# Antibody variants against a RelE/ParE family toxin

The target was a RelE/ParE family toxin from a type II toxin-antitoxin system of Petrotogaceae. The binding site spanned its N-terminal strand and the neighbouring helices, a surface of both hydrophobic and charged side chains.

Target sequence: MTLIYTKKLKKYIDKLSSSSKREDKITVAEIFRILDLLENKVYLLSYPYSKILSGYKYKSINLRELRIESNVPIRIFYFIKNNEVIVLFDYKIKKSRKLGDTVLNPIFQKMKNLIDEMEE

Starting antibody Fv: VH: QVQLVQSGAEVKKPGSSVKVSCKASGGSFDFNSISWVRQAPGQGLEYLGYIQPFNGNARYNQKFKGRVTITADKSTSTAYMELSSLRSEDTAVYYCARLNFYFIDDDGSDYWGQGTMVTVSS VL: DVVMTQSPLSLPVTLGQPASISCRSSQSLKDQSGRGSVYWFQQRPGQSPRRLIYKDSNRASGVPDRFSGSGSGTDFTLKISRVEAEDVGVYYCMQAAQFPYTFGQGTKLEIK

Folding the sequences together gives this model.
Amino acid sequence: MTLIYTKKLKKYIDKLSSSSKREDKITVAEIFRILDLLENKVYLLSYPYSKILSGYKYKSINLRELRIESNVPIRIFYFIKNNEVIVLFDYKIKKSRKLGDTVLNPIFQKMKNLIDEMEE
Amino acid sequence: QVQLVQSGAEVKKPGSSVKVSCKASGGSFDFNSISWVRQAPGQGLEYLGYIQPFNGNARYNQKFKGRVTITADKSTSTAYMELSSLRSEDTAVYYCARLNFYFIDDDGSDYWGQGTMVTVSS
Amino acid sequence: DVVMTQSPLSLPVTLGQPASISCRSSQSLKDQSGRGSVYWFQQRPGQSPRRLIYKDSNRASGVPDRFSGSGSGTDFTLKISRVEAEDVGVYYCMQAAQFPYTFGQGTKLEIK
Repeated sequence: MTLIYTKKLKKYIDKLSSSSKREDKITVAEIFRILDLLENKVYLLSYPYSKILSGYKYKSINLRELRIESNVPIRIFYFIKNNEVIVLFDYKIKKSRKLGDTVLNPIFQKMKNLIDEMEE
Repeated sequence: QVQLVQSGAEVKKPGSSVKVSCKASGGSFDFNSISWVRQAPGQGLEYLGYIQPFNGNARYNQKFKGRVTITADKSTSTAYMELSSLRSEDTAVYYCARLNFYFIDDDGSDYWGQGTMVTVSS
Repeated sequence: DVVMTQSPLSLPVTLGQPASISCRSSQSLKDQSGRGSVYWFQQRPGQSPRRLIYKDSNRASGVPDRFSGSGSGTDFTLKISRVEAEDVGVYYCMQAAQFPYTFGQGTKLEIK
């Protein structure tokens, strides 16, 4: 599977990669470990590392999250297109136990926009 | 600024191997893929493969299956391409490049090394 | 592998006149993986290649607006609205829809 990233997500990971802080180095190492698993064996990733976000489906494509459990938990949002490409397009630093519709609705709208752009 | 600097020209005998280096500076090395492309004298471009430095995963053009190895050393920000069992037809300029095939992050910029001439002669 | 066939292979052009380069794929590239289908590169004499067009029709950063790309499916075109002396070189199309990525043969643009 090929991984494709948005500019927002790429800038965030690049920032963590270049940080001298120990916490950021641990976080980026976990991100890279999970991205490697996702790229090579997407069907081996399930809860607790990845999950489908129920109720967020567009043109038969599910909104999904990678669960990066570190000192400050991170969620990376992605979708799979044509069983060929994994598009990682946004992230949130999780400051509460649950991401509700206020957070997820804008992310889902971004997913829908990306899917429509890719079909042109 | 992203810069890719390659190792110098090499002259090799048939049956031997060559290892070309590509040192990257500017931007994150780990997250950005490096591609290898070659160009025989007076000929067009040919894609060899790429590597993702963060996990070391490489993908190779099947034409070169078993002869090409692409690696990355994150500690020195350097990618390597090794071509074994050299033949005269492998005489070419070898380029490393960051071609950025990302959907949204792509401002269209690419970055190429200066090229490394590899000559295979008896 | 997808074969990319360029036409013409040699393109002499008068300064200030338009130029057009065609690239045809051996397979339809309609089902894009988000990386785009076709890229165009310029290689000036003695230099490394540089990207002009990405994802069929998008100009790369710093590329003059006299360059445009178009096409879909199997037929792709690079156009230069008014050729300048600095445009001398070889132009390559490349498909990135299927690995291995493959280049066309190149089109040598010269000022006549």

Residues are numbered sequentially along each chain, and those labelled heavy or light belong to the antibody. All structures and binding outcomes described here were computed, not measured.

## Heavy F54M, heavy I104V and light D31G

As a result of these edits, predicted affinity was lost. In the starting sequence, heavy Phe54 lay against target Phe32 and Leu35, heavy Ile104 met target Thr6 and Leu114, and light Asp31 had no stable contact. The mutant could not be placed reliably, and no single edit could be blamed. The starting design remained the parent sequence.

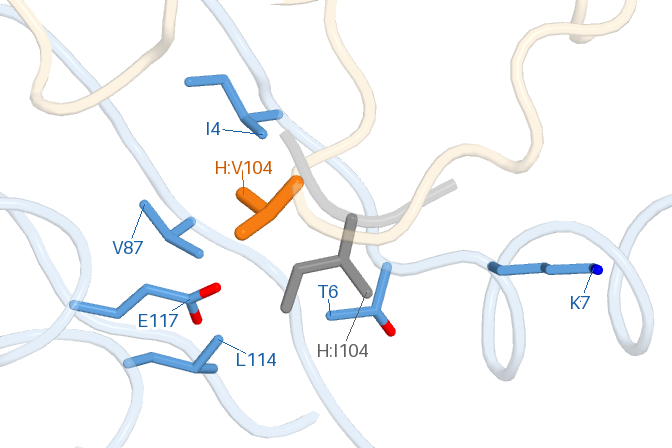
Heavy I104V near target Ile4, Thr6 and Leu114, with the old side chain gray, the new one orange and target residues blue. In every panel, a dashed line is a polar contact in that particular model; the text goes by what most predictions agree on, which may be fewer bonds.

## Heavy Y102P

With heavy Y102P, predicted binding came out stronger than for the parent sequence. The tyrosine in CDR-H3 had rested on target Tyr5, whereas proline made no lasting contact. However, heavy Phe103 now reached target Ile4, and heavy Phe54 reached target Asp36. Proline restricts the backbone and may have favored a better-fitting loop shape. The edit was carried forward.

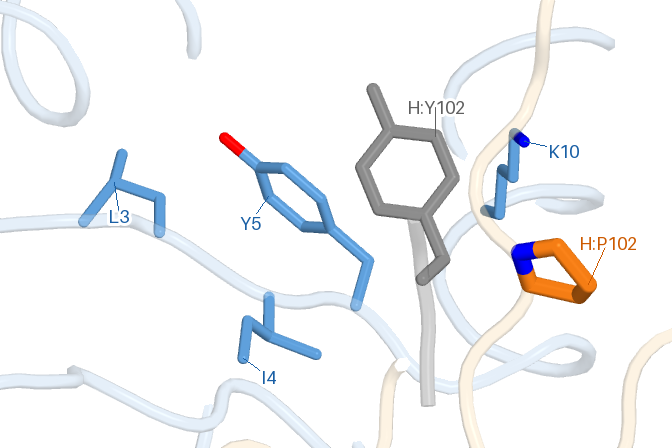
Heavy Y102P beside target Ile4, Tyr5 and Lys10.

## Heavy G27R and F31V

Following these CDR-H1 edits, the antibody was predicted to bind far more weakly. Heavy Gly27 had only grazed target Ser18, but heavy Phe31 had nestled among target Tyr5, Lys10, Ile13 and Phe32. No dependable pose emerged. Valine was plausibly too small for that pocket, although the arginine may also have contributed. Both edits were dropped.

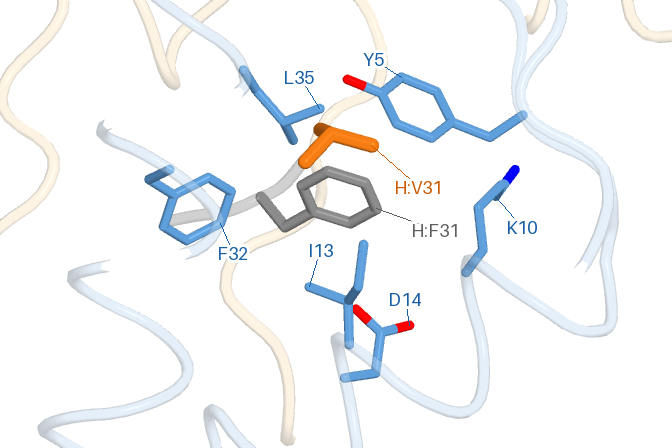
Heavy F31V among target Tyr5, Lys10, Ile13 and Phe32.

## Heavy S28N and N57H

As a result of this pair, much predicted affinity was lost. Heavy Ser28 had touched target Asp14 and hydrogen-bonded to target Ser17, while heavy Asn57 in CDR-H2 skimmed target Asp36, Glu39 and Asn40. Larger side chains may have fitted these polar spots poorly, but the mutant's placement was too uncertain to tell. The parent sequence stayed unchanged.

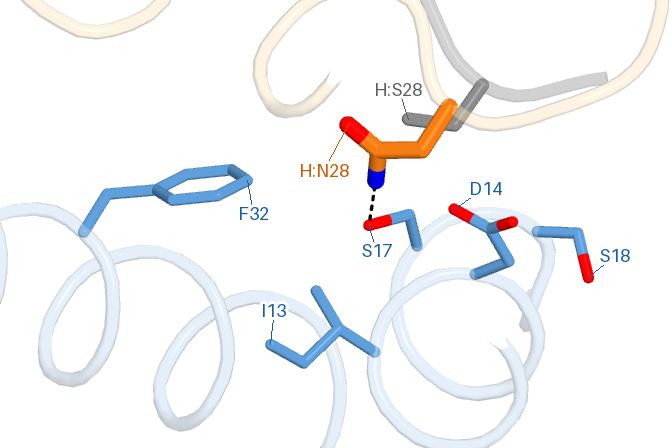
Heavy S28N near target Asp14, Ser17 and Ser18.

## Heavy N32Y

With heavy N32Y, modelled binding came out far weaker than for the parent sequence. The CDR-H1 asparagine had formed a hydrogen bond with target Asp14, and the mutant had no well-defined pose. A bulky ring probably could not replace a compact amide so close to the helix. The edit was not kept.

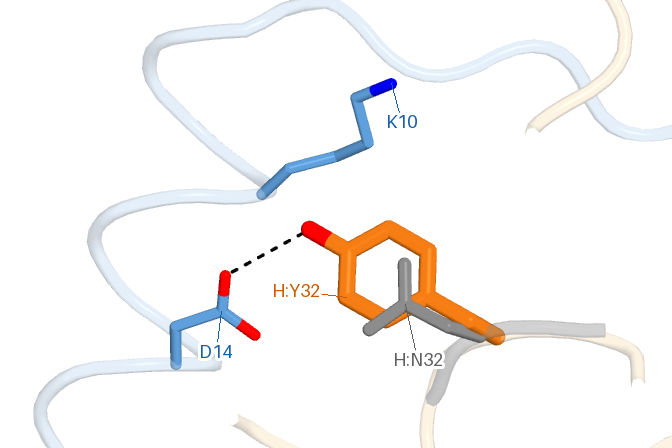
Heavy N32Y beside target Lys10 and Asp14.

## Heavy F54D

Following heavy F54D, the antibody was expected to bind far more weakly. The CDR-H2 ring had covered target Phe32, Leu35 and Asp36, and no convincing complex formed without it. Aspartate likely gave up hydrophobic contact while bringing a negative charge toward an acidic residue. Phenylalanine was retained.

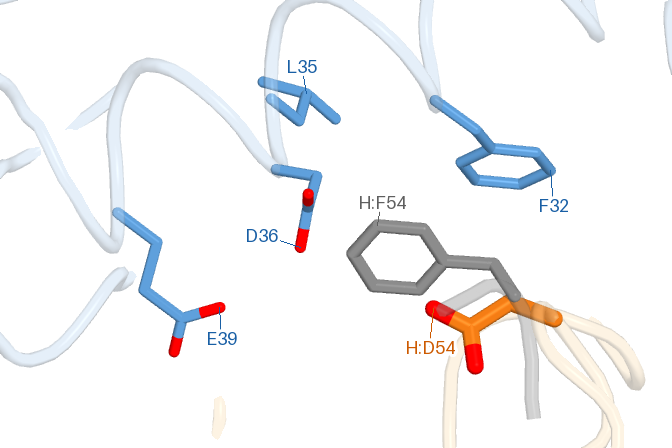
Heavy F54D facing target Phe32, Leu35, Asp36 and Glu39.

## Light D31G and G34L

As a result of these CDR-L1 edits, predicted affinity was gained. Light Gly34 had merely brushed target Met118, whereas leucine settled against both target Ile4 and Met118. Light position 31 went from no stable contact to a faint one with target Met118 and Glu120. Elsewhere, heavy Ser28 gained a hydrogen bond to target Asp14 and heavy Phe31 reached target Leu35, while heavy Phe103 left target Ile4.

Added hydrophobic contact was a plausible cause, though neither edit was tested alone. Both entered the parent sequence.

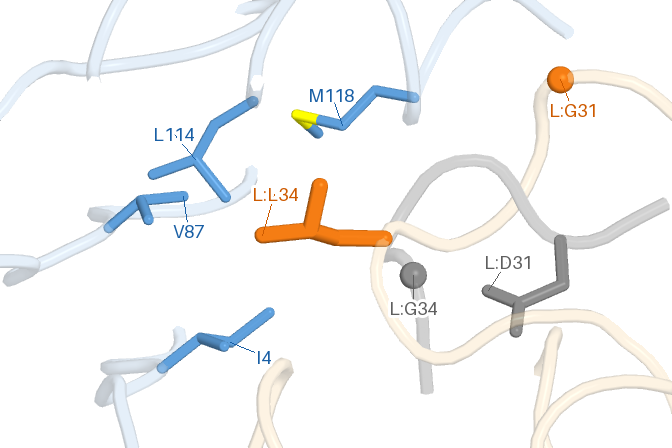
Light G34L and D31G near target Ile4, Leu114 and Met118.

## Heavy F31L and F54S

With these edits, computed binding came out far weaker than for the parent sequence. Heavy Phe31 had contacted target Tyr5, Lys10, Ile13, Phe32 and Leu35, sharing the last two with heavy Phe54. The mutant could not be positioned with confidence, probably because removing both rings stripped much of the cover from this hydrophobic patch. Neither edit was kept.

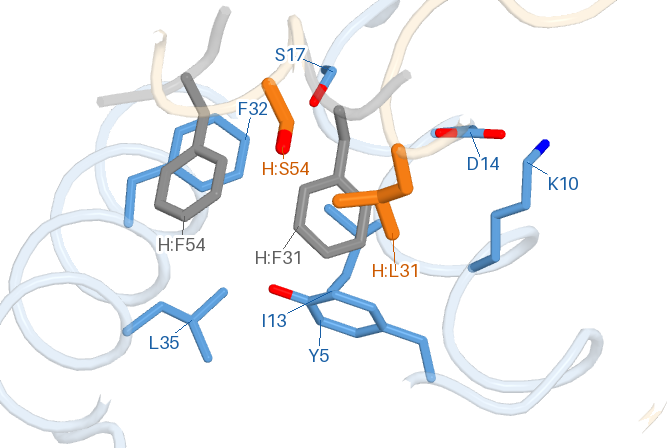
Heavy F31L and F54S with target Tyr5, Ile13, Phe32 and Leu35.

## Heavy I104L

Following heavy I104L, the antibody was predicted to bind more weakly. Leucine preserved the CDR-H3 contacts with target Ile4, Thr6 and Leu114 but lost the backbone-to-backbone hydrogen bond with target Tyr5. Heavy Arg59 gained a hydrogen bond to target Thr2, and heavy Ser28 lost its bond to target Asp14. Beta-branched isoleucine may better support the extended backbone needed to pair with a strand. The edit was dropped.

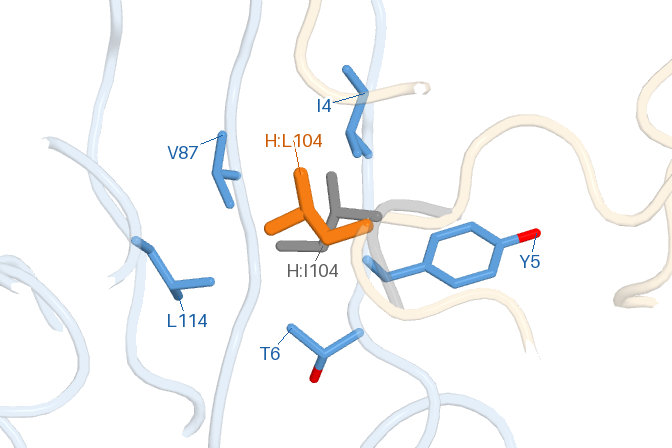
Heavy I104L along target Ile4, Tyr5, Thr6 and Leu114.

## Heavy D30S, heavy D105H and light L34V

As a result of these edits, predicted affinity fell sharply. Heavy Asp30 had leaned on target Phe32, and light Leu34 on target Ile4 and Met118. Heavy Asp105 had met target Thr6 and Lys7 and hydrogen-bonded to the latter's backbone. With three regions altered and no trustworthy pose, this mutant could not show which mattered. The parent sequence stood.

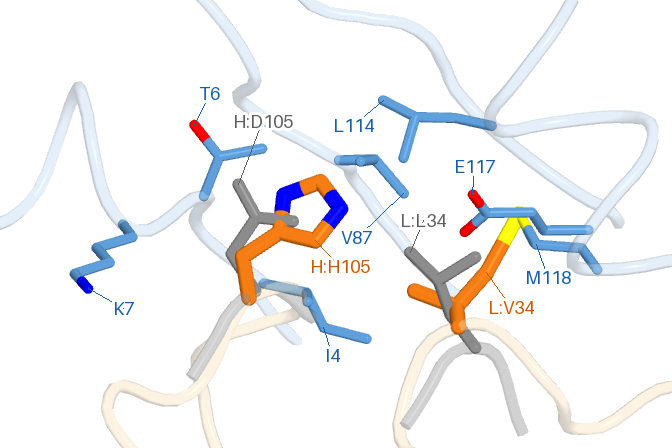
Heavy D105H and light L34V near target Ile4, Thr6, Lys7 and Met118.

## Heavy S28N, F31A and N57G

With these edits, modelled binding came out far weaker than for the parent sequence. Heavy Ser28 and Asn57 had hydrogen-bonded to target Asp14 and Glu39, respectively. Alanine presumably left the pocket around heavy Phe31 largely empty, but the complex was poorly defined and the effects could not be separated. All were discarded.

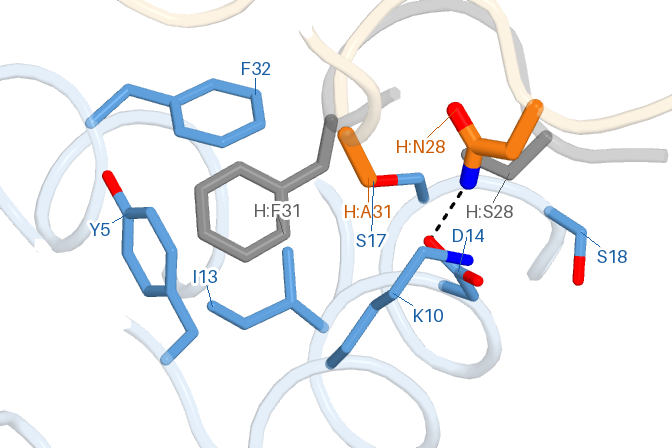
Heavy F31A and S28N with target Tyr5, Ile13, Asp14 and Phe32.

## Heavy S28T, heavy N57L and light R35Y

Following these edits, the antibody was expected to bind far more weakly. They replaced the heavy-chain hydrogen-bond partners of target Asp14 and Glu39, along with light Arg35, which had only grazed target Ile4. No reliable pose resulted. One possible cost was that a leucine side chain cannot hydrogen-bond as asparagine does. None was carried forward.

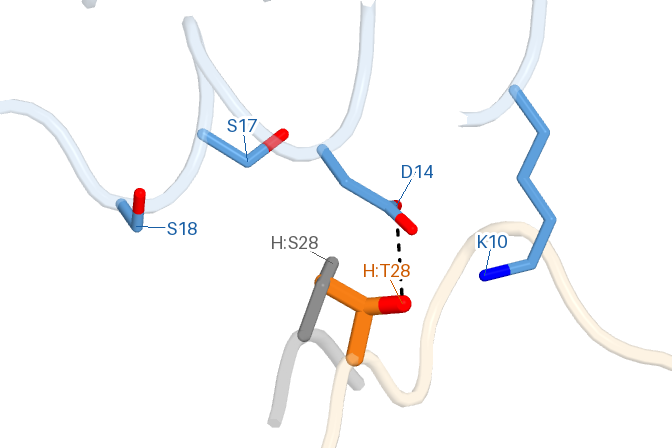
Heavy S28T beside target Asp14 and Ser17.

## Heavy D30S

As a result of heavy D30S alone, much predicted affinity was lost, so this edit could have sufficed to weaken the earlier mutant containing it. The CDR-H1 aspartate had rested against target Phe32, and the serine mutant had no settled placement. That contact did not explain so large an effect. Aspartate was retained.

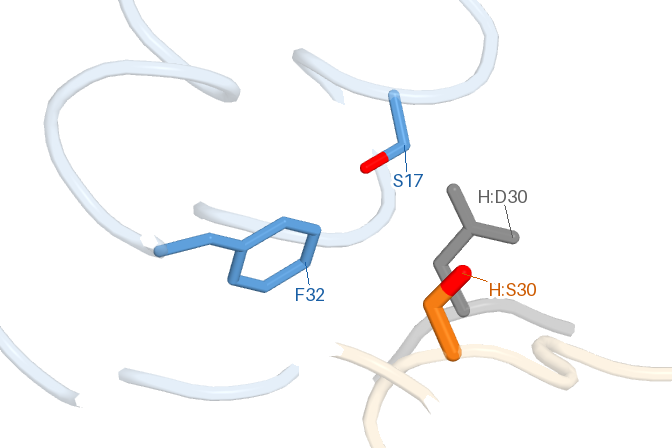
Heavy D30S near target Ser17 and Phe32.

## Heavy D107Y

With heavy D107Y, predicted binding came out about equal to that of the parent sequence. Both side chains lay against target Lys7, suggesting that this CDR-H3 contact did not require a negative charge. The edit was not adopted.

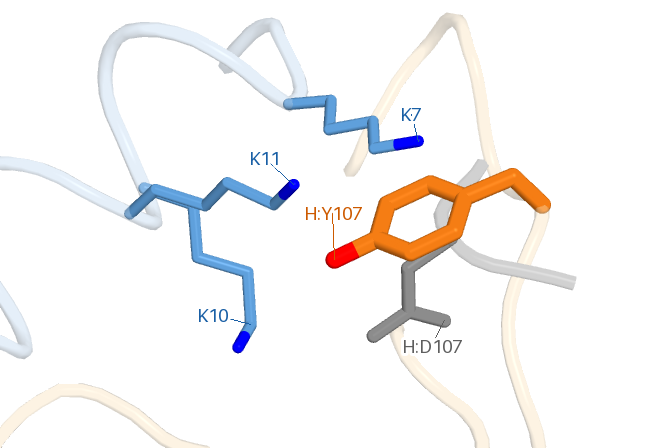
Heavy D107Y beside target Lys7, Lys10 and Lys11.

## Heavy F103V

Following heavy F103V, the antibody was predicted to bind more strongly. Valine kept the contacts with target Tyr5 and Lys10 and added target Lys7, while heavy Asn57 gained a hydrogen bond to target Asn40. A smaller, beta-branched residue may have seated CDR-H3 more comfortably along the target strand. The edit joined the parent sequence.

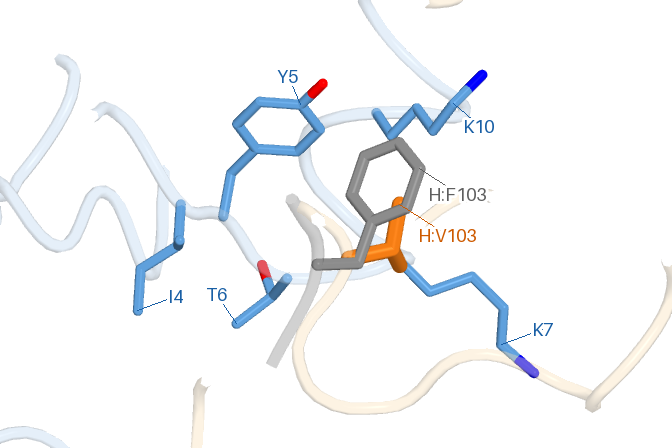
Heavy F103V among target Tyr5, Lys7 and Lys10.

## Heavy S33P, heavy F101I and light R35L

As a result of these edits, computed affinity was gained. Heavy Pro33 lightly touched target Tyr5, where serine had made no stable contact, and heavy position 101 had no steady partner before or after. Light Leu35 met target Ile4 as arginine had. Heavy Pro102 gained contact with target Ile4, and heavy Ser28 lost its hydrogen bond to target Asp14.

Loop shaping or a better hydrophobic match to target Ile4 may have helped, but no edit was isolated. All three were carried forward.

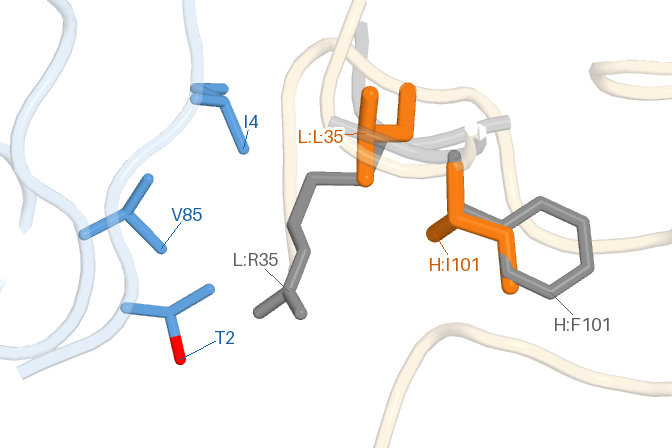
Light R35L and heavy F101I with target Thr2, Ile4 and Val85.

## Heavy N57T and light L34F

With these edits, predicted binding came out about equal to that of the parent sequence. Heavy Thr57 only skimmed target Glu39 and Asn40, to which asparagine had hydrogen-bonded. Light Phe34 kept target Met118 but exchanged target Leu114 and Glu117 for Ile4, while light Leu35 shifted from target Ile4 to Glu117. Gains and losses may have cancelled, and neither edit was adopted.

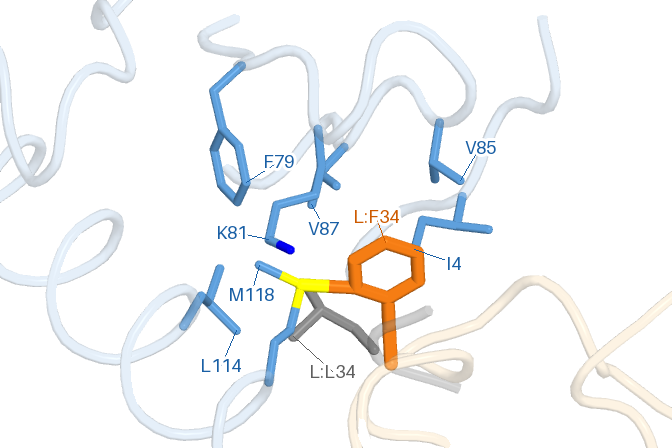
Light L34F near target Ile4, Leu114 and Met118.

## The overall best design

The best design combined heavy S33P, F101I, Y102P and F103V with light D31G, G34L and R35L. It was predicted to bind far better than the starting antibody, with a confidently modelled interface.

Final sequence: VH: QVQLVQSGAEVKKPGSSVKVSCKASGGSFDFNPISWVRQAPGQGLEYLGYIQPFNGNARYNQKFKGRVTITADKSTSTAYMELSSLRSEDTAVYYCARLNIPVIDDDGSDYWGQGTMVTVSS VL: DVVMTQSPLSLPVTLGQPASISCRSSQSLKGQSLLGSVYWFQQRPGQSPRRLIYKDSNRASGVPDRFSGSGSGTDFTLKISRVEAEDVGVYYCMQAAQFPYTFGQGTKLEIK

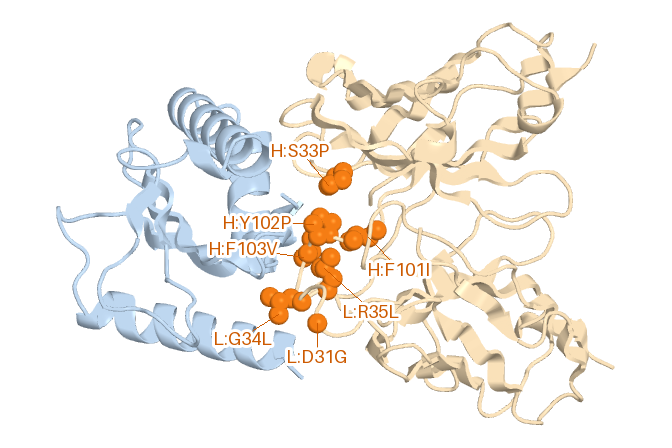
The whole final complex, with the target pale blue, the antibody pale orange and side chains that differ from the start as orange spheres.

## What this target wants from a binder

The predictions favored aromatic rings at heavy positions 31 and 54, covering the patch around target Phe32 and Leu35. Compact polar residues surrounded them: heavy Ser28, Asp30 and Asn32 on one side, and heavy Gln52, Asn55 and Asn57 hydrogen-bonding to the helix bearing target Asp36, Glu39 and Asn40.

Along target Ile4 to Lys7, they favored a proline followed by beta-branched residues, namely heavy Pro102, Val103 and Ile104. This stretch paired its backbone with target Tyr5, and heavy Asp105 bonded to the backbone of target Lys7. Hydrophobic side chains at light positions 34 and 35 suited target Ile4, Leu114 and Met118.

The clearest changes to avoid, each predicted to weaken binding alone, were heavy D30S, N32Y, F54D and, less severely, I104L. Shrinking heavy Phe31 or enlarging heavy Ser28 always accompanied large predicted losses, although both were tested only alongside other edits.